# Edits to a minibinder against the transcriptional regulator MraZ

Target, MraZ from Alphaproteobacteria: MRFVSTYDAGLDEKRRVTLPADFRSSLRSGRDGADHIRVWPGDGGWLEAADDDFIAALSQSAEDLAQDDPEAAEAATLAILGGSRKLALDGAGRIVLPEAFVAHATLGDRVSFIGLGPYFRIATPEIAASMAHAARDRTAPTKARIFAMARRKVREGGAG

Starting binder, 64 residues: SRYRKTSFRYDGQLYVRYEDDNGNFSIATLEREGDSGTLVFAFFDKDANPLAFLSFFFRIFSSS

Modelled complex:
Amino acid sequence: MRFVSTYDAGLDEKRRVTLPADFRSSLRSGRDGADHIRVWPGDGGWLEAADDDFIAALSQSAEDLAQDDPEAAEAATLAILGGSRKLALDGAGRIVLPEAFVAHATLGDRVSFIGLGPYFRIATPEIAASMAHAARDRTAPTKARIFAMARRKVREGGAG
Amino acid sequence: SRYRKTSFRYDGQLYVRYEDDNGNFSIATLEREGDSGTLVFAFFDKDANPLAFLSFFFRIFSSS
Repeated sequence: MRFVSTYDAGLDEKRRVTLPADFRSSLRSGRDGADHIRVWPGDGGWLEAADDDFIAALSQSAEDLAQDDPEAAEAATLAILGGSRKLALDGAGRIVLPEAFVAHATLGDRVSFIGLGPYFRIATPEIAASMAHAARDRTAPTKARIFAMARRKVREGGAG
Repeated sequence: SRYRKTSFRYDGQLYVRYEDDNGNFSIATLEREGDSGTLVFAFFDKDANPLAFLSFFFRIFSSS
């Protein structure tokens, strides 16, 4: 797993924040190492963040899932790509969060970086704590269905 | 190959599974209701322990 643990950091008046060193070292964005991340608004009060490899995999899945529905494929791809921003890391590992992202996640002067394995989130420390409780107590029907599939080791044909 | 992709149907719904070189995998599906939809991803380690859940809500507007 690439992004693990939760780290707190300060967000300064210029909307700068330093990525955790462990997260920075795990990025796969660009040929020569970690020079940027991709960030987009979550479906709740947080930001989602990843590298180029992860975003490409999401976009490919959208195309595969909606090849018989090109309008849905286009809309899903735009939701992944159109809302995301490429944020450069400076030499100290800092990024600048756009004002719209700070507003979306209602960020103050403290943020949490929450490792989720293949990607991570940026949220207030308060939301990060409630996110753990909400995830335990609320499961969408689609989520429950997929978790059941994974536990039964559902396997499908294909290259392999 | 460093990763594998398969697609499958369950109760008529299409799913896509991605597996990386370490055996970690995702299962994704798309649900559409009229002019809106949700793209859903669940991520698992090699032992099928859940790692994360990610969704994207979108609106579908026909071309003008």

The site was largely helical. On the target, it comprised a hydrophobic patch around Trp40, Leu58 and Ile80, an acidic stretch from Asp64 to Glu71, and a helix presenting Ile146 and Met149 beside Arg145 and Arg152. The binder met these surfaces with five strands. All structures and binding outcomes described here were computed, not measured.

## S7R

Binder Ser7, in strand 1, only grazed target Glu156 and Gly157. The mutant was predicted to bind better than the start, and the edit was carried forward. Arg7 lay against target Asp64 and hydrogen-bonded to its backbone, suggesting that a long, positive side chain suited the acidic stretch.

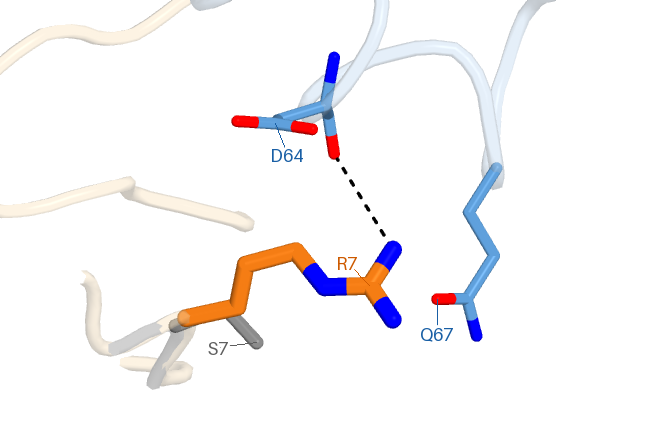
S7R with target Asp64 and Gln67, showing the old side chain in gray, the new one in orange and target residues in blue. Here and below, any dashes link polar atoms that lie close in one sampled model; some don't hold up in repeat predictions, and the text doesn't count them.

## F44R+P50I

Binder Phe44, in strand 4, covered target Ile146, Phe147 and Ala150, while loop residue Pro50 met the same Phe147. The pair was predicted to be tolerated but was not kept. Arg44 skimmed target Ala150 and Val154, and Ile50 had no steady partner. Gains elsewhere, including binder Phe53 against target Ile146, may have offset the lost packing.

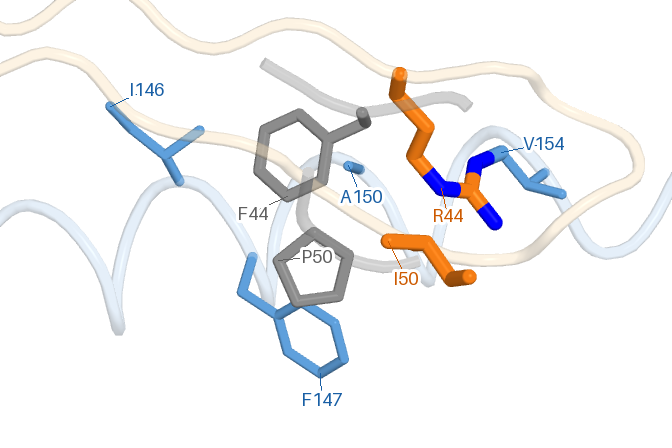
F44R+P50I with target Ile146, Phe147, Ala150 and Val154.

## R4Q+S62K

Binder Arg4, in strand 1, had no lasting target contact, and loop residue Ser62 brushed target Glu71. Predicted binding was essentially unchanged, so neither edit was retained. Gln4 stayed unengaged, while Lys62 formed a salt bridge with target Glu71 that may have been too exposed to add much.

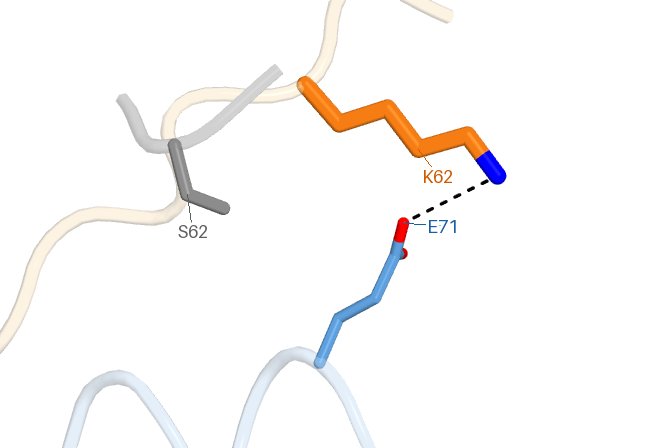
S62K with target Glu71, the old binder superimposed on the new pose.

## Y15F+T29A

In strand 2, binder Tyr15 hydrogen-bonded to target Arg145 and rested on Ile146 and Met149. Binder Thr29, in strand 3, lightly touched target Leu65, Thr142 and Ile146. This mutant was predicted to bind worse and was dropped. Phe15 kept only target Met149, and Ala29 only a faint contact with Leu65. The missing hydrogen bond or thinner packing could have been responsible, but the edits were not separated.

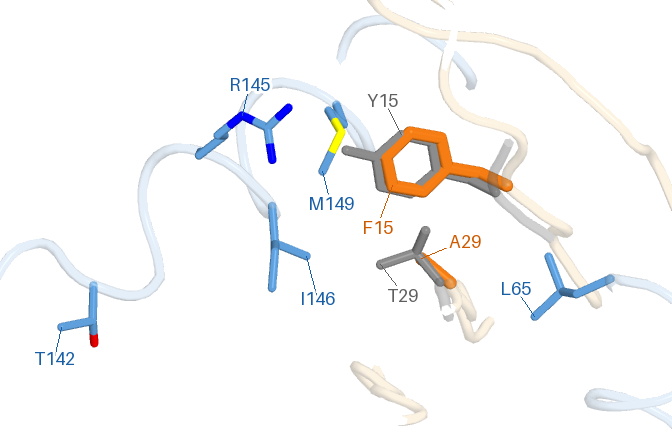
Y15F+T29A with target Leu65, Thr142, Arg145, Ile146 and Met149.

## F41K

Binder Phe41, in strand 4, sat against target Leu58 and Ser61. The edit was predicted to be severely damaging and was not kept at this stage. No reliable complex emerged, so a penalty for placing charge beside a hydrophobic patch was only a tentative explanation, limited to this sequence background.

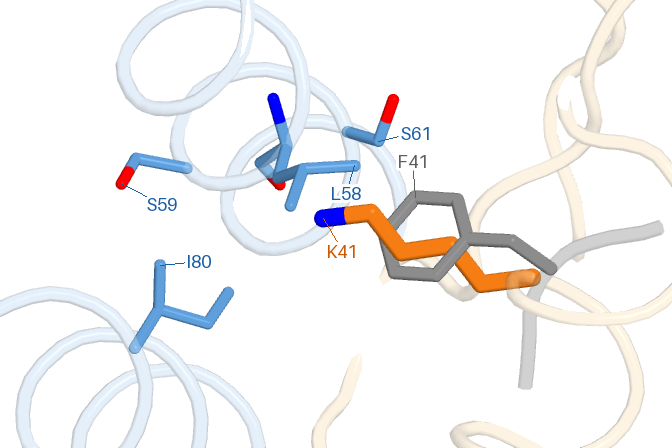
F41K superimposed on the earlier design's pose, with target Leu58, Ser59, Ser61 and Ile80.

## Y10F

Binder Tyr10, in strand 1, contacted target Met149 and hydrogen-bonded to Arg152. The mutant was predicted to bind about as well as the best design so far, which stayed in place. Phe10 packed against both target residues, implying that the hydroxyl was dispensable.

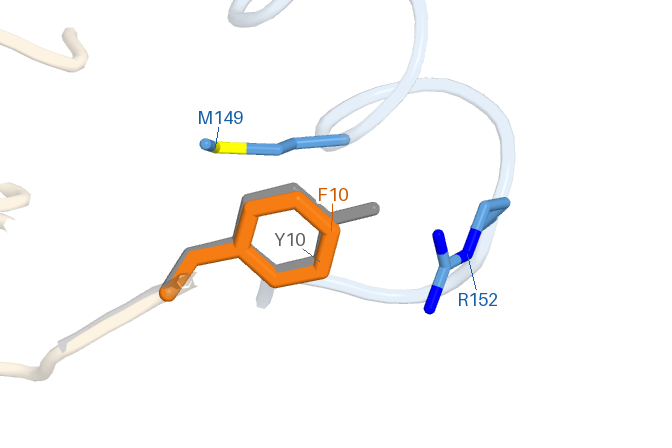
Y10F with target Met149 and Arg152.

## T6Y

In the best design so far, Thr6 of strand 1 had no steady target partner. The edit was predicted to be neutral and was not adopted. Tyr6 found no partner either, which probably explained the lack of effect, although binder Tyr10 lost its hydrogen bond to target Arg152.

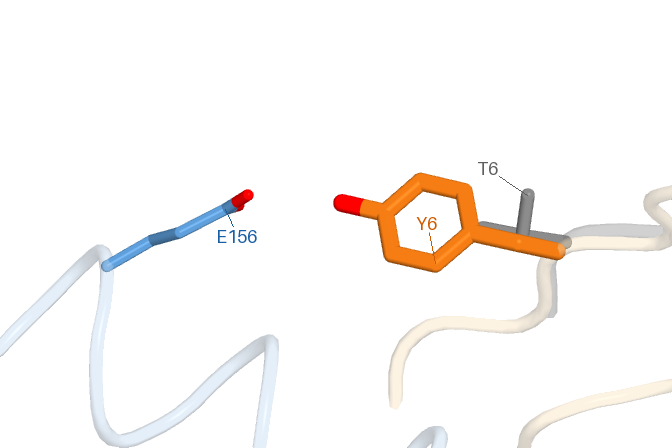
T6Y with target Glu156.

## A42M

Binder Ala42, in strand 4, scarcely reached target Ile146 and Phe147. Methionine was predicted to be tolerated but was not carried forward. It lay against target Lys143 and Ile146, so there was apparently room for a longer side chain but little reward for filling it.

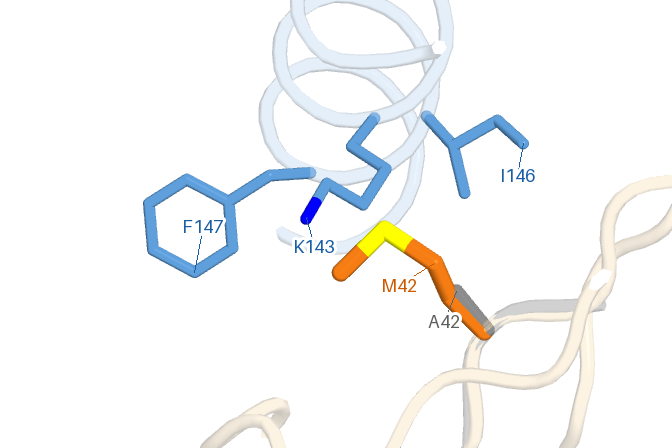
A42M with target Lys143, Ile146 and Phe147.

## E31D+R32A

In strand 3, binder Glu31 packed against and hydrogen-bonded to target Thr142 and formed a salt bridge with Arg145. Binder Arg32 paired with target Asp69 and Glu71. Together the edits were predicted to be damaging, and both were discarded. Asp31 retained only the hydrogen bond, while Ala32 grazed target Asp69 and Ala72. Lost charge pairing was a likely cause, though neither edit could be singled out.

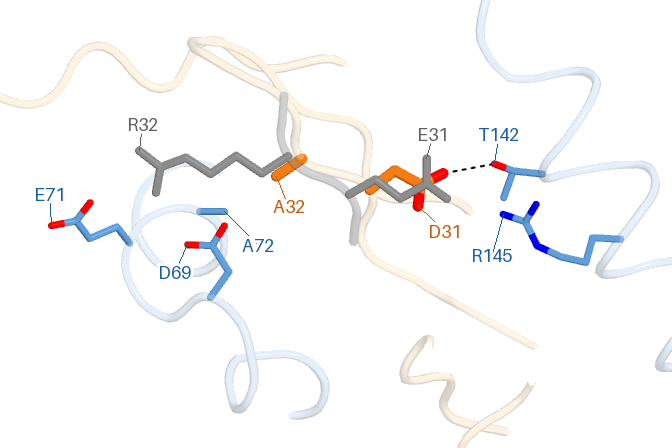
E31D+R32A with target Asp69, Glu71, Ala72, Thr142 and Arg145.

## K5F

Binder Lys5, in strand 1, made a salt bridge with target Asp64. Little change in binding was predicted, and lysine remained. Phe5 instead leaned on target Ala57 and Gln60, perhaps exchanging a charge pair for packing of similar value.

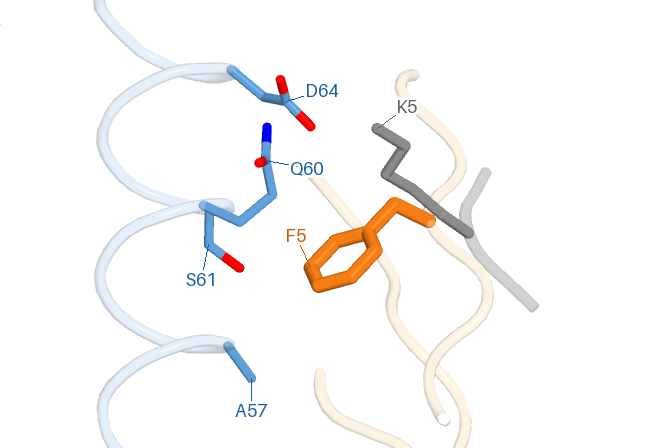
K5F with target Ala57, Gln60, Ser61 and Asp64.

## Y10D+F41K

Binder Tyr10 engaged target Met149 and Arg152 from strand 1, and binder Phe41 met target Leu58 and Ser61 from strand 4. The mutant was predicted to bind better, and both edits joined S7R in the best design so far. Asp10 stayed against target Met149 and formed salt bridges with Arg145 and Arg152, while binder Glu31 lost its bridge to Arg145. Lys41 hydrogen-bonded to target Ser61.

Given the result for F41K alone, Y10D appeared to make the difference, plausibly by placing a negative charge beside two arginines. Y10D was never tried alone, however, and the contacts did not explain why lysine was now accommodated.

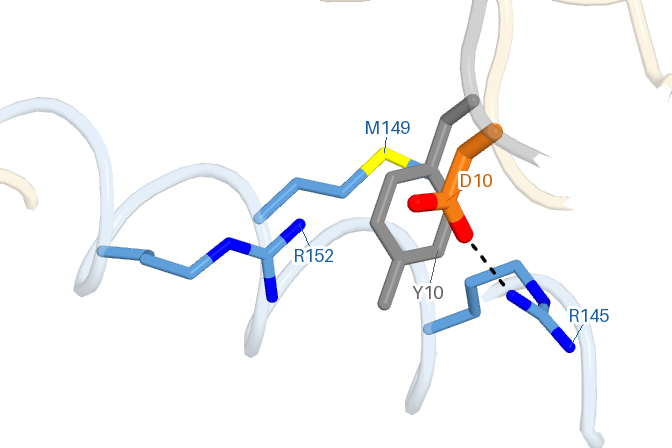
Y10D with target Arg145, Met149 and Arg152.

## A42I+F56L

Binder Ala42 was in marginal contact with target Ile146 and Phe147, whereas binder Phe56, in strand 5, nestled against target Trp40, Ala79 and Ile80. Predicted to bind far worse, this mutant was set aside. Its placement on the target was uncertain. Leucine may have underfilled the hydrophobic patch, or branched isoleucine may have fitted poorly where flexible methionine had been accepted.

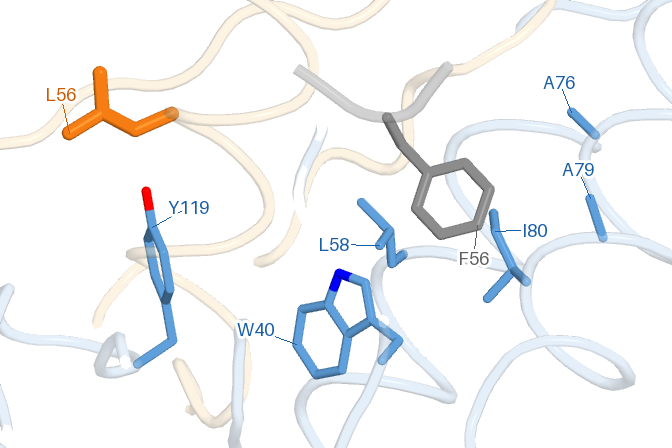
F56L superimposed on the earlier design's pose, with target Trp40, Leu58, Ala76, Ala79, Ile80 and Tyr119.

## F8V

Binder Phe8, in strand 1, rested on target Met149. Valine was predicted to be highly damaging and was not retained. New contacts could not be assigned with confidence, but the shorter side chain probably could not replace the ring's packing.

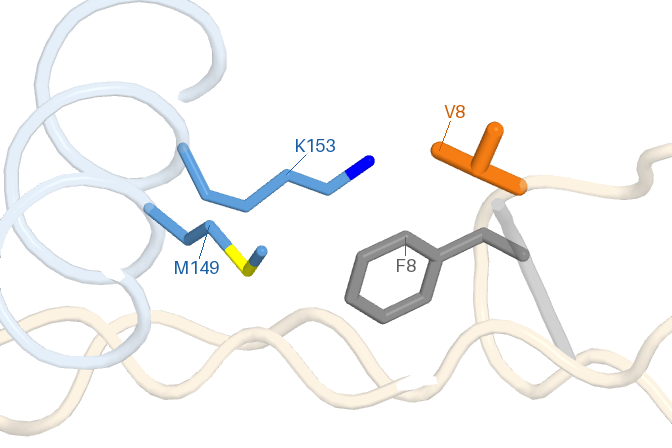
F8V superimposed on the earlier design's pose, with target Met149 and Lys153.

## R9H+P50W

Binder Arg9, in strand 1, formed a salt bridge with target Asp68, and the binder's loop residue Pro50 touched target Phe147. The pair was predicted to be tolerated, leaving the best design so far unchanged. His9 hydrogen-bonded to target Asp68, and Trp50 spanned target Lys143 and Phe147. Preservation of both original partners may have accounted for the similar result.

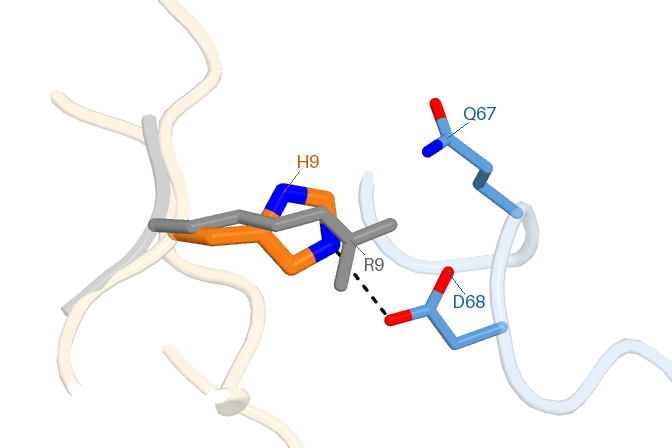
R9H with target Gln67 and Asp68.

## L14F

Binder Leu14, in strand 2, packed against target Leu65. The mutant was predicted to bind much worse and was rejected. No dependable binding arrangement was obtained. The larger, rigid ring may have crowded a close fit between the leucines.

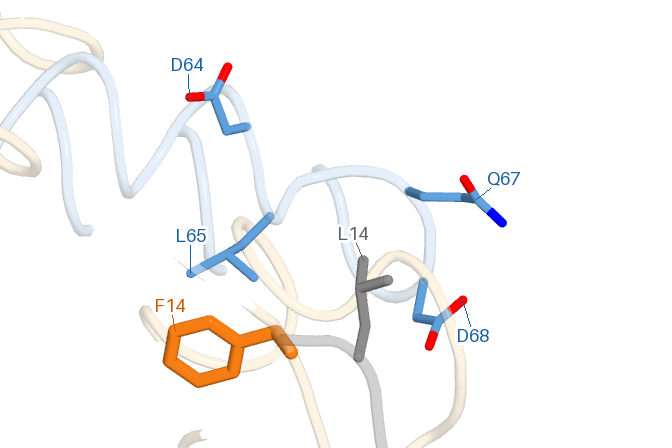
L14F superimposed on the earlier design's pose, with target Asp64, Leu65, Gln67 and Asp68.

## L54F

Binder Leu54, in strand 5, contacted target Phe54, Leu58 and Tyr119. The edit was predicted to be advantageous and was kept. The new ring preserved those contacts and also reached target Trp40, suggesting that it filled this aromatic-rich patch more completely.

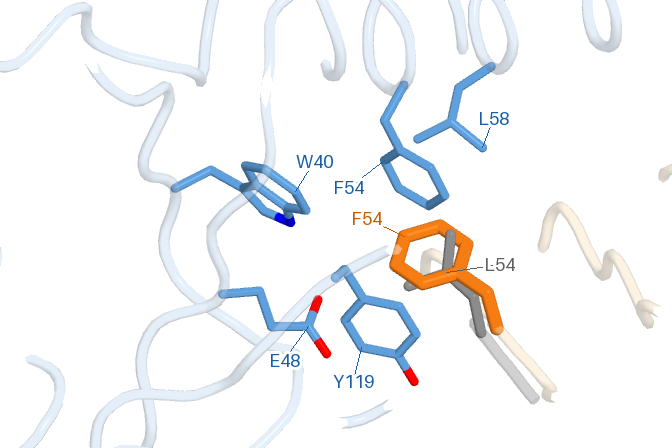
Binder edit L54F with target Trp40, Glu48, Phe54, Leu58 and Tyr119.

## S7R+Y10D+F41K+L54F

The best design overall carried these four edits. It was predicted to bind far better than the start, with a confidently modelled interface.

Final binder: SRYRKTRFRDDGQLYVRYEDDNGNFSIATLEREGDSGTLVKAFFDKDANPLAFFSFFFRIFSSS

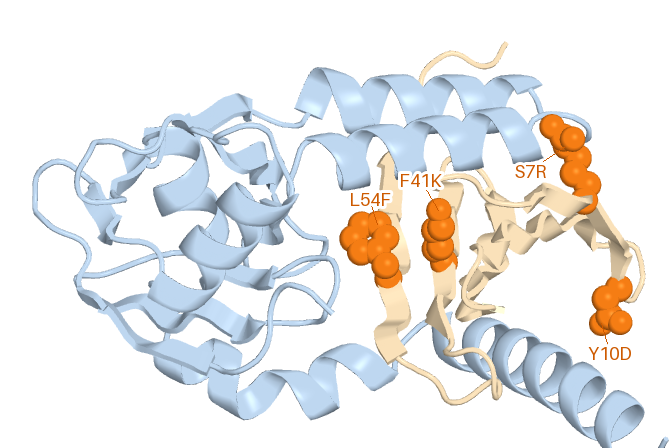
The final complex, with the target in pale blue, the binder in pale orange and side chains that differ from the start as orange spheres.

Against MraZ, the predictions favored a hydrophobic binder face flanked by complementary charges. Aromatic rings suited binder positions 54 and 56, against target Trp40 and its neighbors, and position 8, against target Met149. Position 14 called for leucine opposite target Leu65. Arginines at binder positions 7 and 32 matched the acidic stretch, while aspartate at 10 matched target Arg152. Keeping binder Tyr15, Thr29 and Glu31 was also favored, although the evidence for these, as for Asp10, Arg32 and Phe56, came from paired edits.

The predictions argued against shrinking binder Phe8, enlarging Leu14, combining A42I with F56L, or introducing Lys41 without Asp10. Binder positions 4, 5, 6, 9, 44, 50 and 62 accepted the substitutions tried without predicted gain, even where new contacts formed.